# Nanobody replacements at the surface of a Ycf48/Hcf136-like domain

The surface covered by this nanobody consisted of β-strands and neighbouring loops, with hydrophobic side chains lying among polar and charged ones. It belongs to a Bacteroidota protein annotated as containing a photosystem II assembly factor Ycf48/Hcf136-like domain, and the sequence used may be just one domain. All structures and outcomes here were computed, and none was tested in the lab.

Target: MPPLIRRPKELLRISPKDATLIEYSLNDGRTWNRRYKSNNTVGQFMDLMDNGEIILATASKGMFISRNEGRTWNRR

Starting nanobody (VHH): DVQLVESGGGLVQPGGSLRLSCAASGDTSNIYLDGWYRQAPGKQRELVATIFPLDFTVYADSVKGRFTISRDNAKNTVYLQMNSLRPEDTAVYYCNAKRRISRTWVEPYWGQGTLVTVSS

Structure prediction before any mutation:
């Protein structure tokens, strides 16, 4: 299975079909919507973890943090 | 099934130091200790420090430079070194852990907390 985190109102995952795509689900994984498509700055996502406030991603080009549920990412 | 026990709290004067420990016991397979939170009376629980995989650390702005989180994977223990303590740091401190199942992080486990009081 691709890396997945459970948040209060949604699930967030690295797409199993495309490691550059972050997806979310509002229905417990029955359907998935696009949230973020990475670029050459981020590369391919490898893992996700959250602490309830921020999300950490490891990716092919480094480590990145999102403070807005995966909508934007900044290099750590 | 898994139990987290915080220790090291106590009464300390402003400017003092304390070292908190959180040990996991029971079924610790795939358990990851990831951080410290605190709750002052009448306030909501807030993040203090997180140690992510690959030892990447994140701190609340109010504790940066004063607190240091570390982890001992062999002992299933996470530590919080608290220096230059202030009265505003007075709170019950909780550690947090998550279990990883099929590359999914499930809902966190919490300890019972350890009280830190910073007062003259």
């Amino acid at each position: 299975m691709p890396p997945l985190i459970r948040r209060p109102k949604e699930l967030l995952r690295i797409s199993p079909k495309d490691a550059t795509l972050i997806e979310y689900s509002l229905n417990d994984g029955r359907t998935w919507n696009r949230r973020y498509k990475s670029n050459n700055t981020v590369g391919q996502f490898m893992d996700l973890m959250d602490n309830g406030e921020i999300i950490l991603a490891t990716a092919s080009k480094g480590m990145f943090i999102s403070r807005n549920e995966g909508r934007t990412w900044n290099r750590r | 099934d898994v139990q987290l026990v915080e220790s090291g709290g106590g009464l300390v004067q402003p400017g003092g130091s304390l070292r908190l420990s959180c040990a996991a016991s029971g079924d610790t397979s795939n358990i990851y200790l990831d951080g410290w939170y605190r709750q002052a009376p009448g306030k909501q629980r807030e993040l203090v420090a997180t140690i992510f995989p690959l030892d990447f650390t994140v701190y609340a702005d109010s504790v940066k430079g004063r607190f240091t989180i570390s982890r001992d994977n062999a002992k299933n223990t996470v530590y919080l070194q608290m220096n230059s303590l202030r009265p505003e740091d007075t709170a019950v401190y909780y550690c947090n852990a998550k279990r990883r199942i099929s590359r999914t992080w499930v809902e966190p486990y919490w300890g019972q907390g350890t009280l830190v009081t910073v007062s003259s």

Numbering runs sequentially along each chain and follows no antibody scheme. Each variant was built on, and compared with, the best design so far, called the incumbent.

## 1. Trp105Thr

Trp105Thr, in CDR3, made the nanobody a poorer predicted binder. Neither the starting design nor this variant could be placed reliably on the target, so no particular contact explained the cost of losing the large ring.

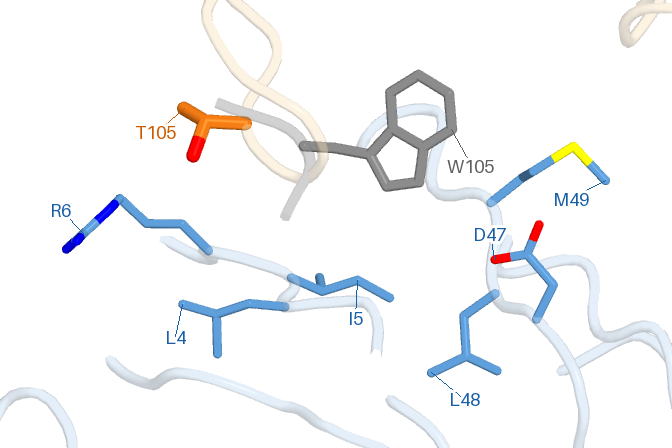
Trp105Thr near target Arg6, Leu48 and Met49, with the old side chain gray, the new one orange and target residues blue. Here and below, any dashes link polar atoms that lie close in one sampled model; only those that persist from model to model count as bonds in the text.

## 2. Leu33Ile

With Leu33Ile in CDR1, computed binding went up, and the variant became the incumbent. The previous pose had been uncertain, and Ile33 made no consistent contact with the target. Branching closer to the backbone may have helped shape the loop, though the contacts could not show that.

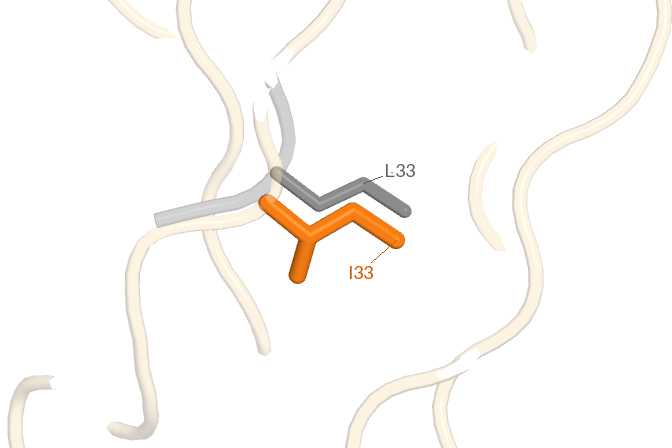
Leu33Ile, with no target residue near enough to be drawn.

## 3. Phe56Val

The CDR2 variant Phe56Val was predicted to bind more weakly. Phe56 had rested against target Leu56, Ile65 and Arg76, and valine exchanged Ile65 for Met63. Binder Thr57 gained a backbone hydrogen bond to Arg76, while binder Thr50 lost its bond to target Asn51. In this setting, the smaller side chain probably covered the hydrophobic patch less well.

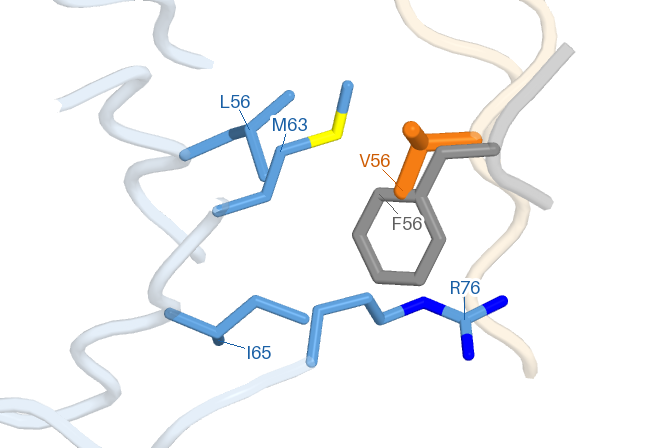
Phe56Val beside target Leu56, Met63, Ile65 and Arg76.

## 4. Arg103Met

Arg103Met, in CDR3, left computed binding about level, and the incumbent stayed. Both residues lay against target Pro3 and formed a backbone-to-backbone hydrogen bond with Leu4. Neither interaction needs a positive charge, which may be why methionine served equally well.

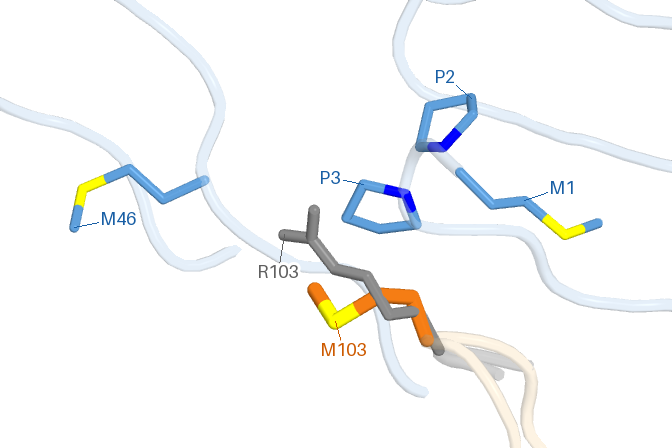
Arg103Met near target Met1, Pro2 and Pro3.

## 5. Lys98Arg

Lys98Arg in CDR3 sent computed binding down. Lysine had hydrogen-bonded to the backbone of target Asp50, whereas arginine only grazed Asp50, Asn51 and Gly52. Binder Tyr32, Leu47 and Thr50 also lost their packing against target Met49, Glu53 and Asn51, respectively. The charge was unchanged, so arginine's broader tip seemed a worse fit for this turn.

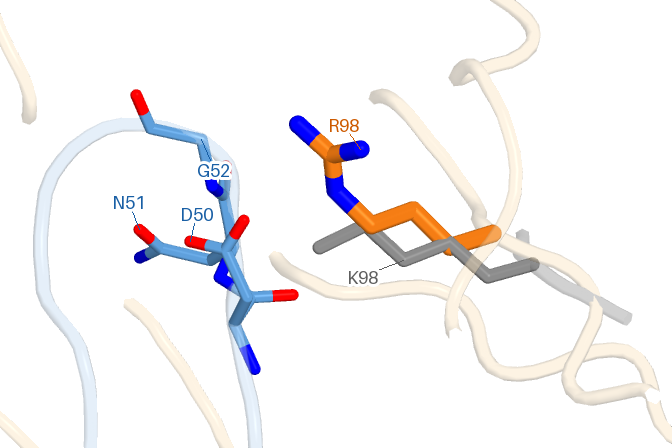
Lys98Arg next to target Asp50, Asn51 and Gly52.

## 6. Thr50Ser

Thr50Ser, in CDR2, gave a poorer predicted binder. Serine preserved the hydrogen bond to target Asn51 but no longer packed against it. Binder Phe52 also lost contact with Asp50, although Phe56 picked up Met63. Threonine's methyl group apparently supplied a close fit that the hydroxyl alone could not.

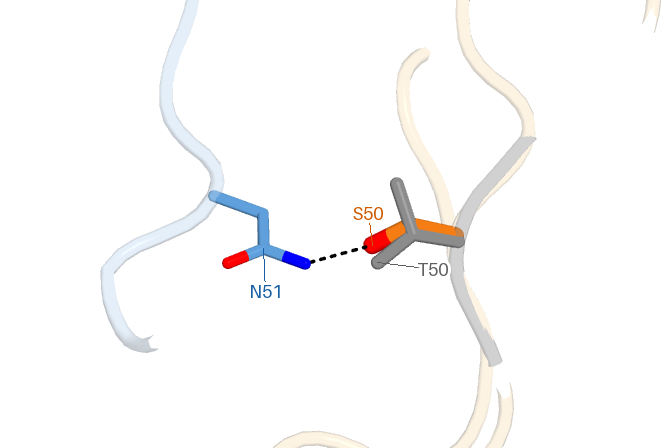
Thr50Ser beside target Asn51.

## 7. Tyr32Ile

After Tyr32Ile in CDR1, the nanobody was predicted to bind more weakly. Tyrosine had leaned on target Met49, and with isoleucine the pose became uncertain. Aromatic rings pair well with methionine, and hydrophobicity alone appeared to be no substitute.

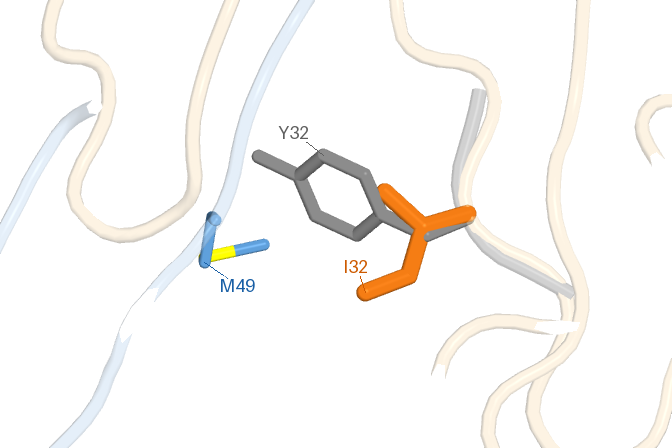
Tyr32Ile near target Met49.

## 8. Lys98Arg/Trp105Thr

Computed binding went down for the CDR3 pair Lys98Arg/Trp105Thr. In the incumbent, Lys98 bonded to the backbone of target Asp50, while Trp105 bonded to the backbone of Leu48 and packed against Met49. The variant had no dependable pose. Lys98Arg had already been unfavourable alone, so the threonine's share was unclear.

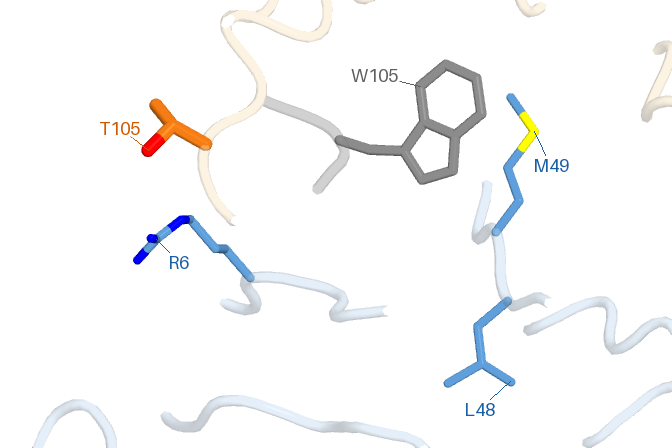
Trp105Thr near target Arg6, Leu48 and Met49, with the variant laid onto the earlier design's pose.

## 9. Lys98Phe/Trp105Thr

Lys98Phe/Trp105Thr made a far poorer predicted binder, again without a reliable pose. Phenylalanine cannot donate lysine's hydrogen bond to the target Asp50 backbone. The drop was steeper than with arginine in the same pairing, suggesting that a nonpolar ring suited position 98 even less.

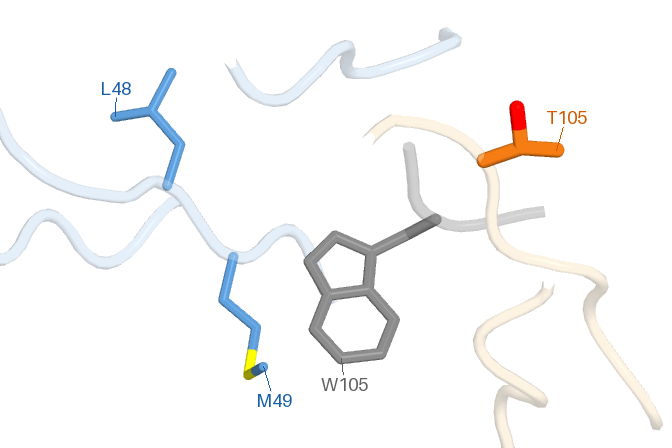
Trp105Thr near target Leu48 and Met49.

## 10. Phe56Trp

Phe56Trp was predicted to bind about as tightly as the incumbent and was not kept. Tryptophan met the same target residues as phenylalanine: Leu56, Ile65 and Arg76. There seemed to be room for a larger ring at this CDR2 site, but little to gain from it.

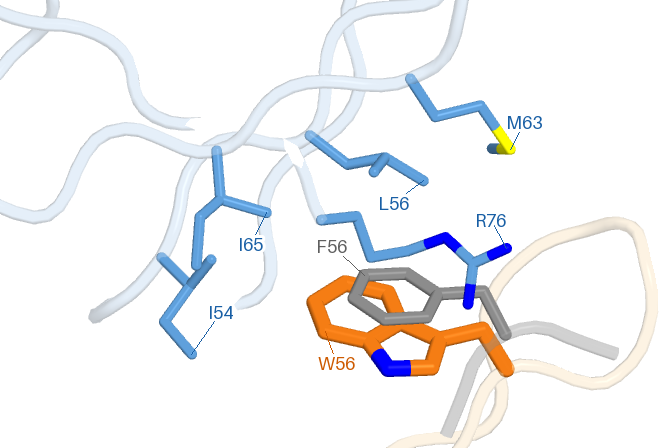
Phe56Trp among target Ile54, Leu56, Met63, Ile65 and Arg76.

## 11. Phe56Tyr

With Phe56Tyr, computed binding was essentially unchanged, so phenylalanine stayed. Packing against target Leu56, Ile65 and Arg76 persisted, and the added hydroxyl found no hydrogen-bond partner on the target. The aromatic side chains looked interchangeable here.

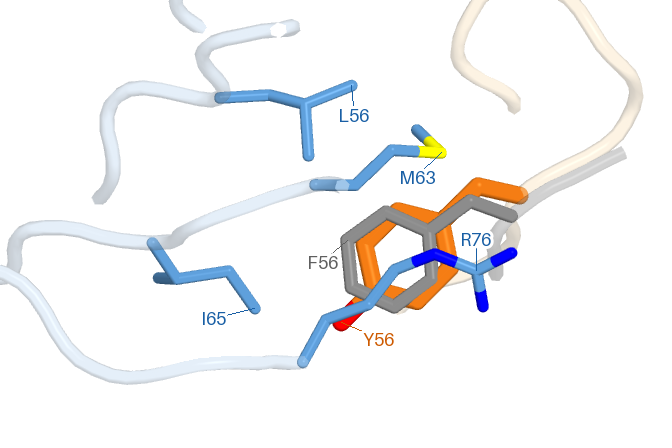
Phe56Tyr beside target Leu56, Met63, Ile65 and Arg76.

## 12. Pro53Asn/Arg100Lys

Combining Pro53Asn in CDR2 with Arg100Lys in CDR3 drove computed binding sharply down. Pro53 had packed against target Met49, and Arg100 had formed a salt bridge with Asp47. The variant could not be positioned with confidence. Asparagine is more polar and flexible than proline, and lysine is shorter than arginine, so either could have contributed.

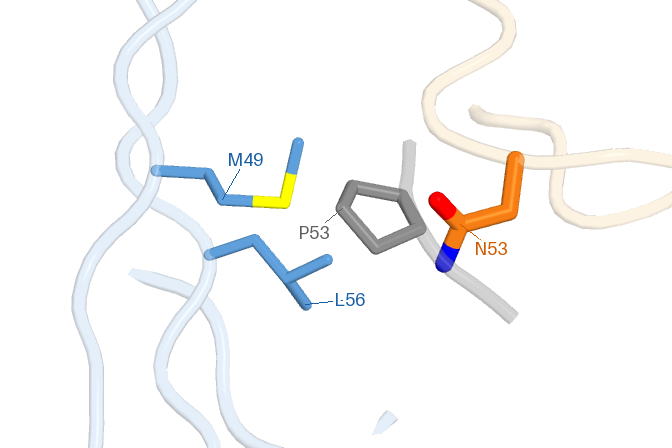
Pro53Asn near target Met49 and Leu56.

## 13. Tyr32Phe

Tyr32Phe was a poorer predicted binder, and its pose was uncertain. The ring that had touched target Met49 was still present, so aromatic character was evidently not enough. The hydroxyl seemed to matter too, although tyrosine's contacts with the target did not reveal why.

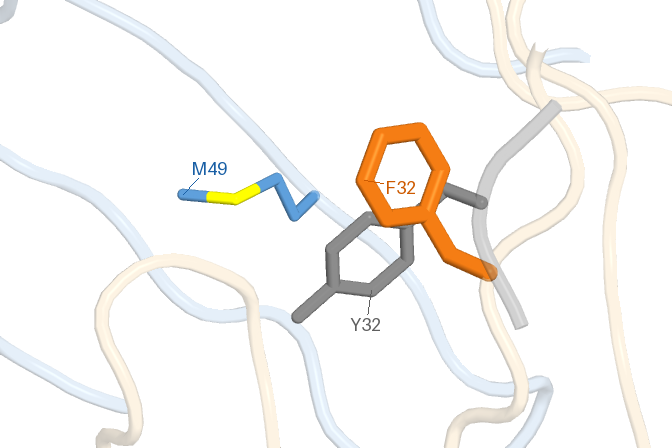
Tyr32Phe beside target Met49.

## 14. Phe52His

The CDR2 variant Phe52His was predicted to bind much more weakly. Phe52 had sat centrally, against target Met49, Asp50, Asn51, Ile54 and Leu56, and no reliable pose remained with histidine. A smaller, more polar ring was probably a bad match for the hydrophobic side chains lining this site.

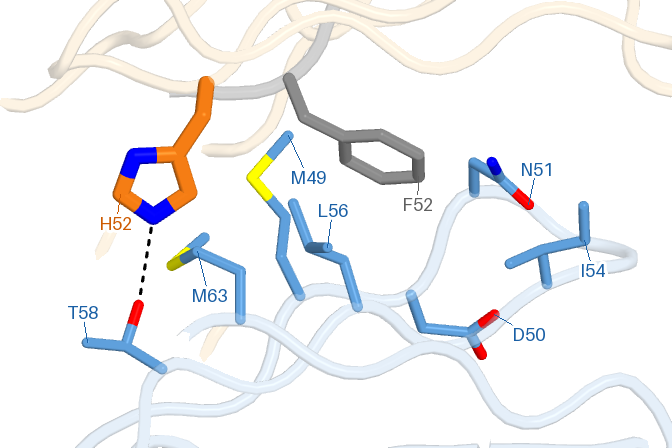
Phe52His surrounded by target Met49, Asp50, Asn51, Ile54 and Leu56.

## 15. Asp34Trp

Asp34Trp, in CDR1, sent computed binding sharply up and became the incumbent. Aspartate had only brushed target Met49, Asp50 and Asn51, and tryptophan made no lasting target contact.

The changes lay around it. Binder Ile33 now packed against Met49, Lys98 packed against Asn51, and Arg100 hydrogen-bonded to the Leu48 backbone. Meanwhile Phe52 lost Asp50 and Ile54, and Lys98 lost its bond to the Asp50 backbone. Removing a negative charge near Asp50 may have helped, or the bulky ring may have supported the binder's loops; this variant could not separate the two.

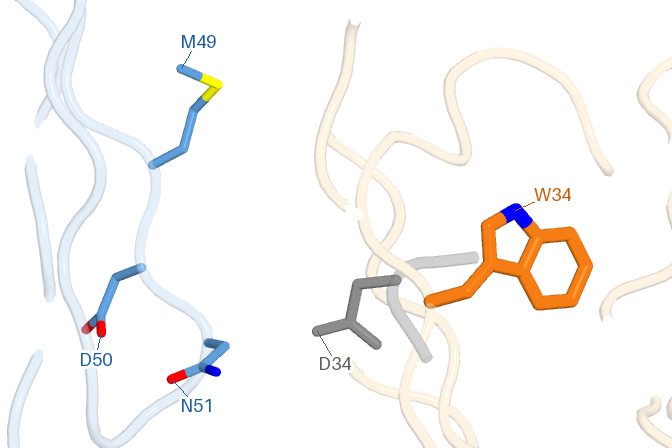
Asp34Trp near target Met49, Asp50 and Asn51.

## 16. Ile33Val

Ile33Val lowered computed binding. Isoleucine had been packing against target Met49, whereas valine merely grazed Asn51. Valine has the same branching but is a carbon shorter, so reach seemed to count at this CDR1 position, as well as shape.

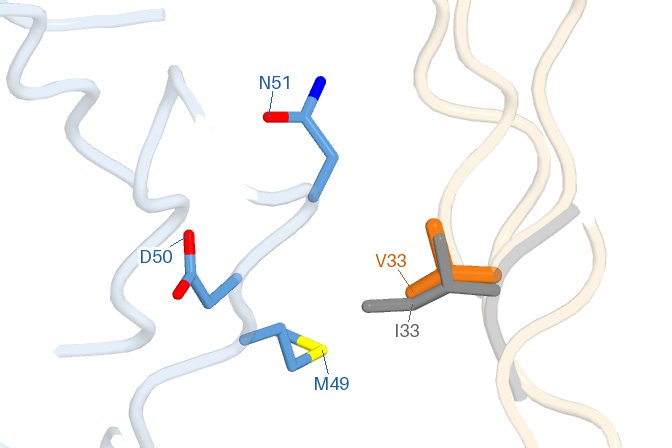
Ile33Val near target Met49, Asp50 and Asn51.

## 17. Pro53Asn

On its own, Pro53Asn was predicted to bind more weakly. Proline's contact with target Met49 disappeared, and asparagine formed nothing stable in its place. New packing of binder Ile33 against Asp50 and Asn51, and of Phe56 against Met63, did not compensate. Proline likely offered both a nonpolar surface and a stiffer CDR2.

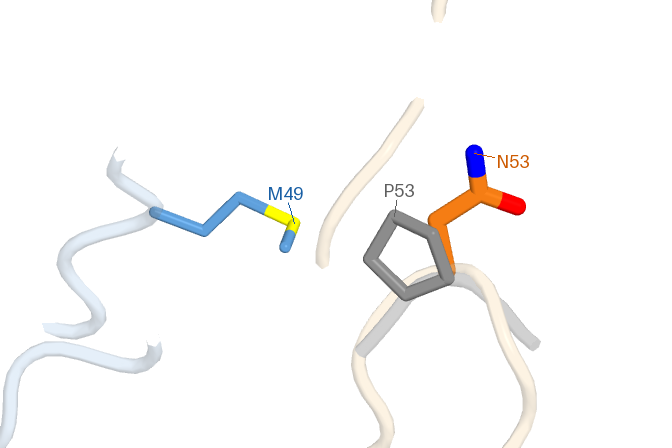
Pro53Asn beside target Met49.

## 18. Leu54Phe/Phe56Val

The CDR2 pair Leu54Phe/Phe56Val gave a better predicted binder and took over as the incumbent. Leu54 had made no consistent target contact, but Phe54 reached Thr58 and Met63. Val56 retained target Leu56 and Arg76 while trading Ile65 for Met63, and binder Phe52 regained Ile54.

Phe56Val had been unfavourable alone in an earlier design, so the new ring may have made up for the old one, or valine may have made room for it. Leu54Phe was never tried separately, and the credit belonged to the pair.

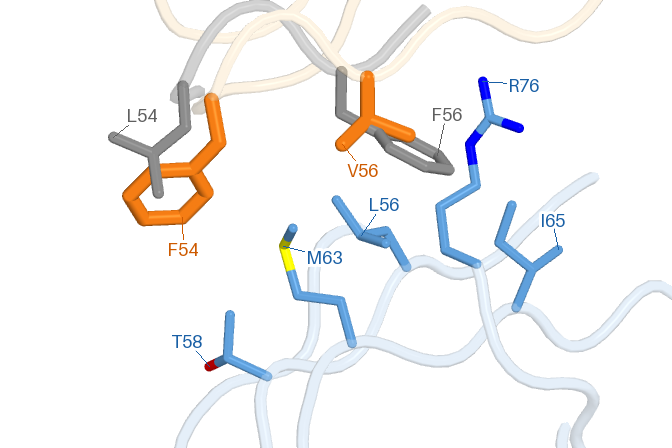
Leu54Phe/Phe56Val against target Leu56, Thr58, Met63, Ile65 and Arg76.

## 19. Trp105Thr

In this background, Trp105Thr left computed binding roughly where it was, and tryptophan was retained. Trp105 now lay against target Arg6, rather than Leu48 and Met49, and threonine had no steady partner. The same replacement had hurt the starting design, so the ring's value seemed to depend on the rest of the interface.

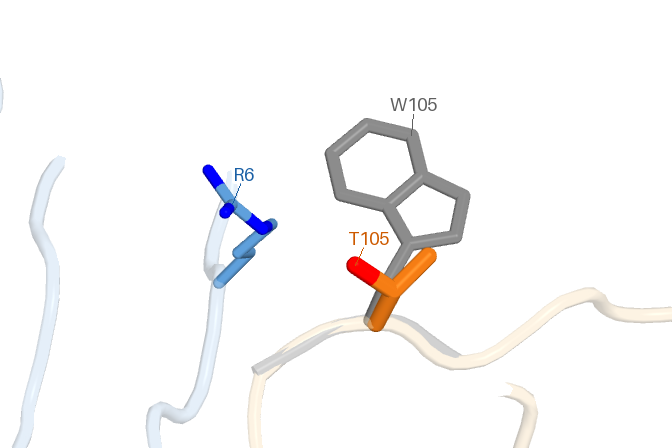
Trp105Thr near target Arg6.

## What this target wants from a binder

The best design carried Leu33Ile/Asp34Trp/Leu54Phe/Phe56Val. It was a far better predicted binder than the start, with a confidently modelled interface.

Final nanobody: DVQLVESGGGLVQPGGSLRLSCAASGDTSNIYIWGWYRQAPGKQRELVATIFPFDVTVYADSVKGRFTISRDNAKNTVYLQMNSLRPEDTAVYYCNAKRRISRTWVEPYWGQGTLVTVSS

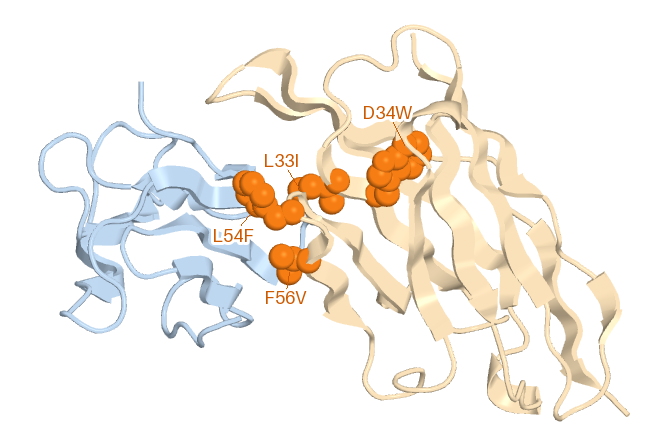
The final complex, with the target pale blue, the binder pale orange and the side chains that differ from the start as orange spheres.

The predictions favoured close hydrophobic packing around target Met49, supplied by binder Tyr32, Ile33, Phe52 and Pro53. Phe52 also reached target Ile54 and Leu56, while Phe54 with Val56 extended the coverage to Thr58, Met63 and Arg76. Tryptophan was strongly preferred to aspartate at binder position 34, apparently for indirect reasons.

Beside that patch, the favoured side chains were polar and well fitted. Binder Thr50 and Lys98 both packed against and hydrogen-bonded to target Asn51. Arg100 paired with Asp47, and framework Tyr37 bonded to the Asn51 backbone, though neither was tested alone. CDR3 residues 103 to 105 lay along the target's N-terminal stretch, partly through backbone hydrogen bonds, and positions 103 and 105 each tolerated a replacement in at least one background.

The predictions argued against more polar residues at binder positions 52 and 53, shorter ones at 33 and 50, and valine at 56 without its accompanying Phe54. They also disfavoured even conservative replacements of Tyr32 and Lys98.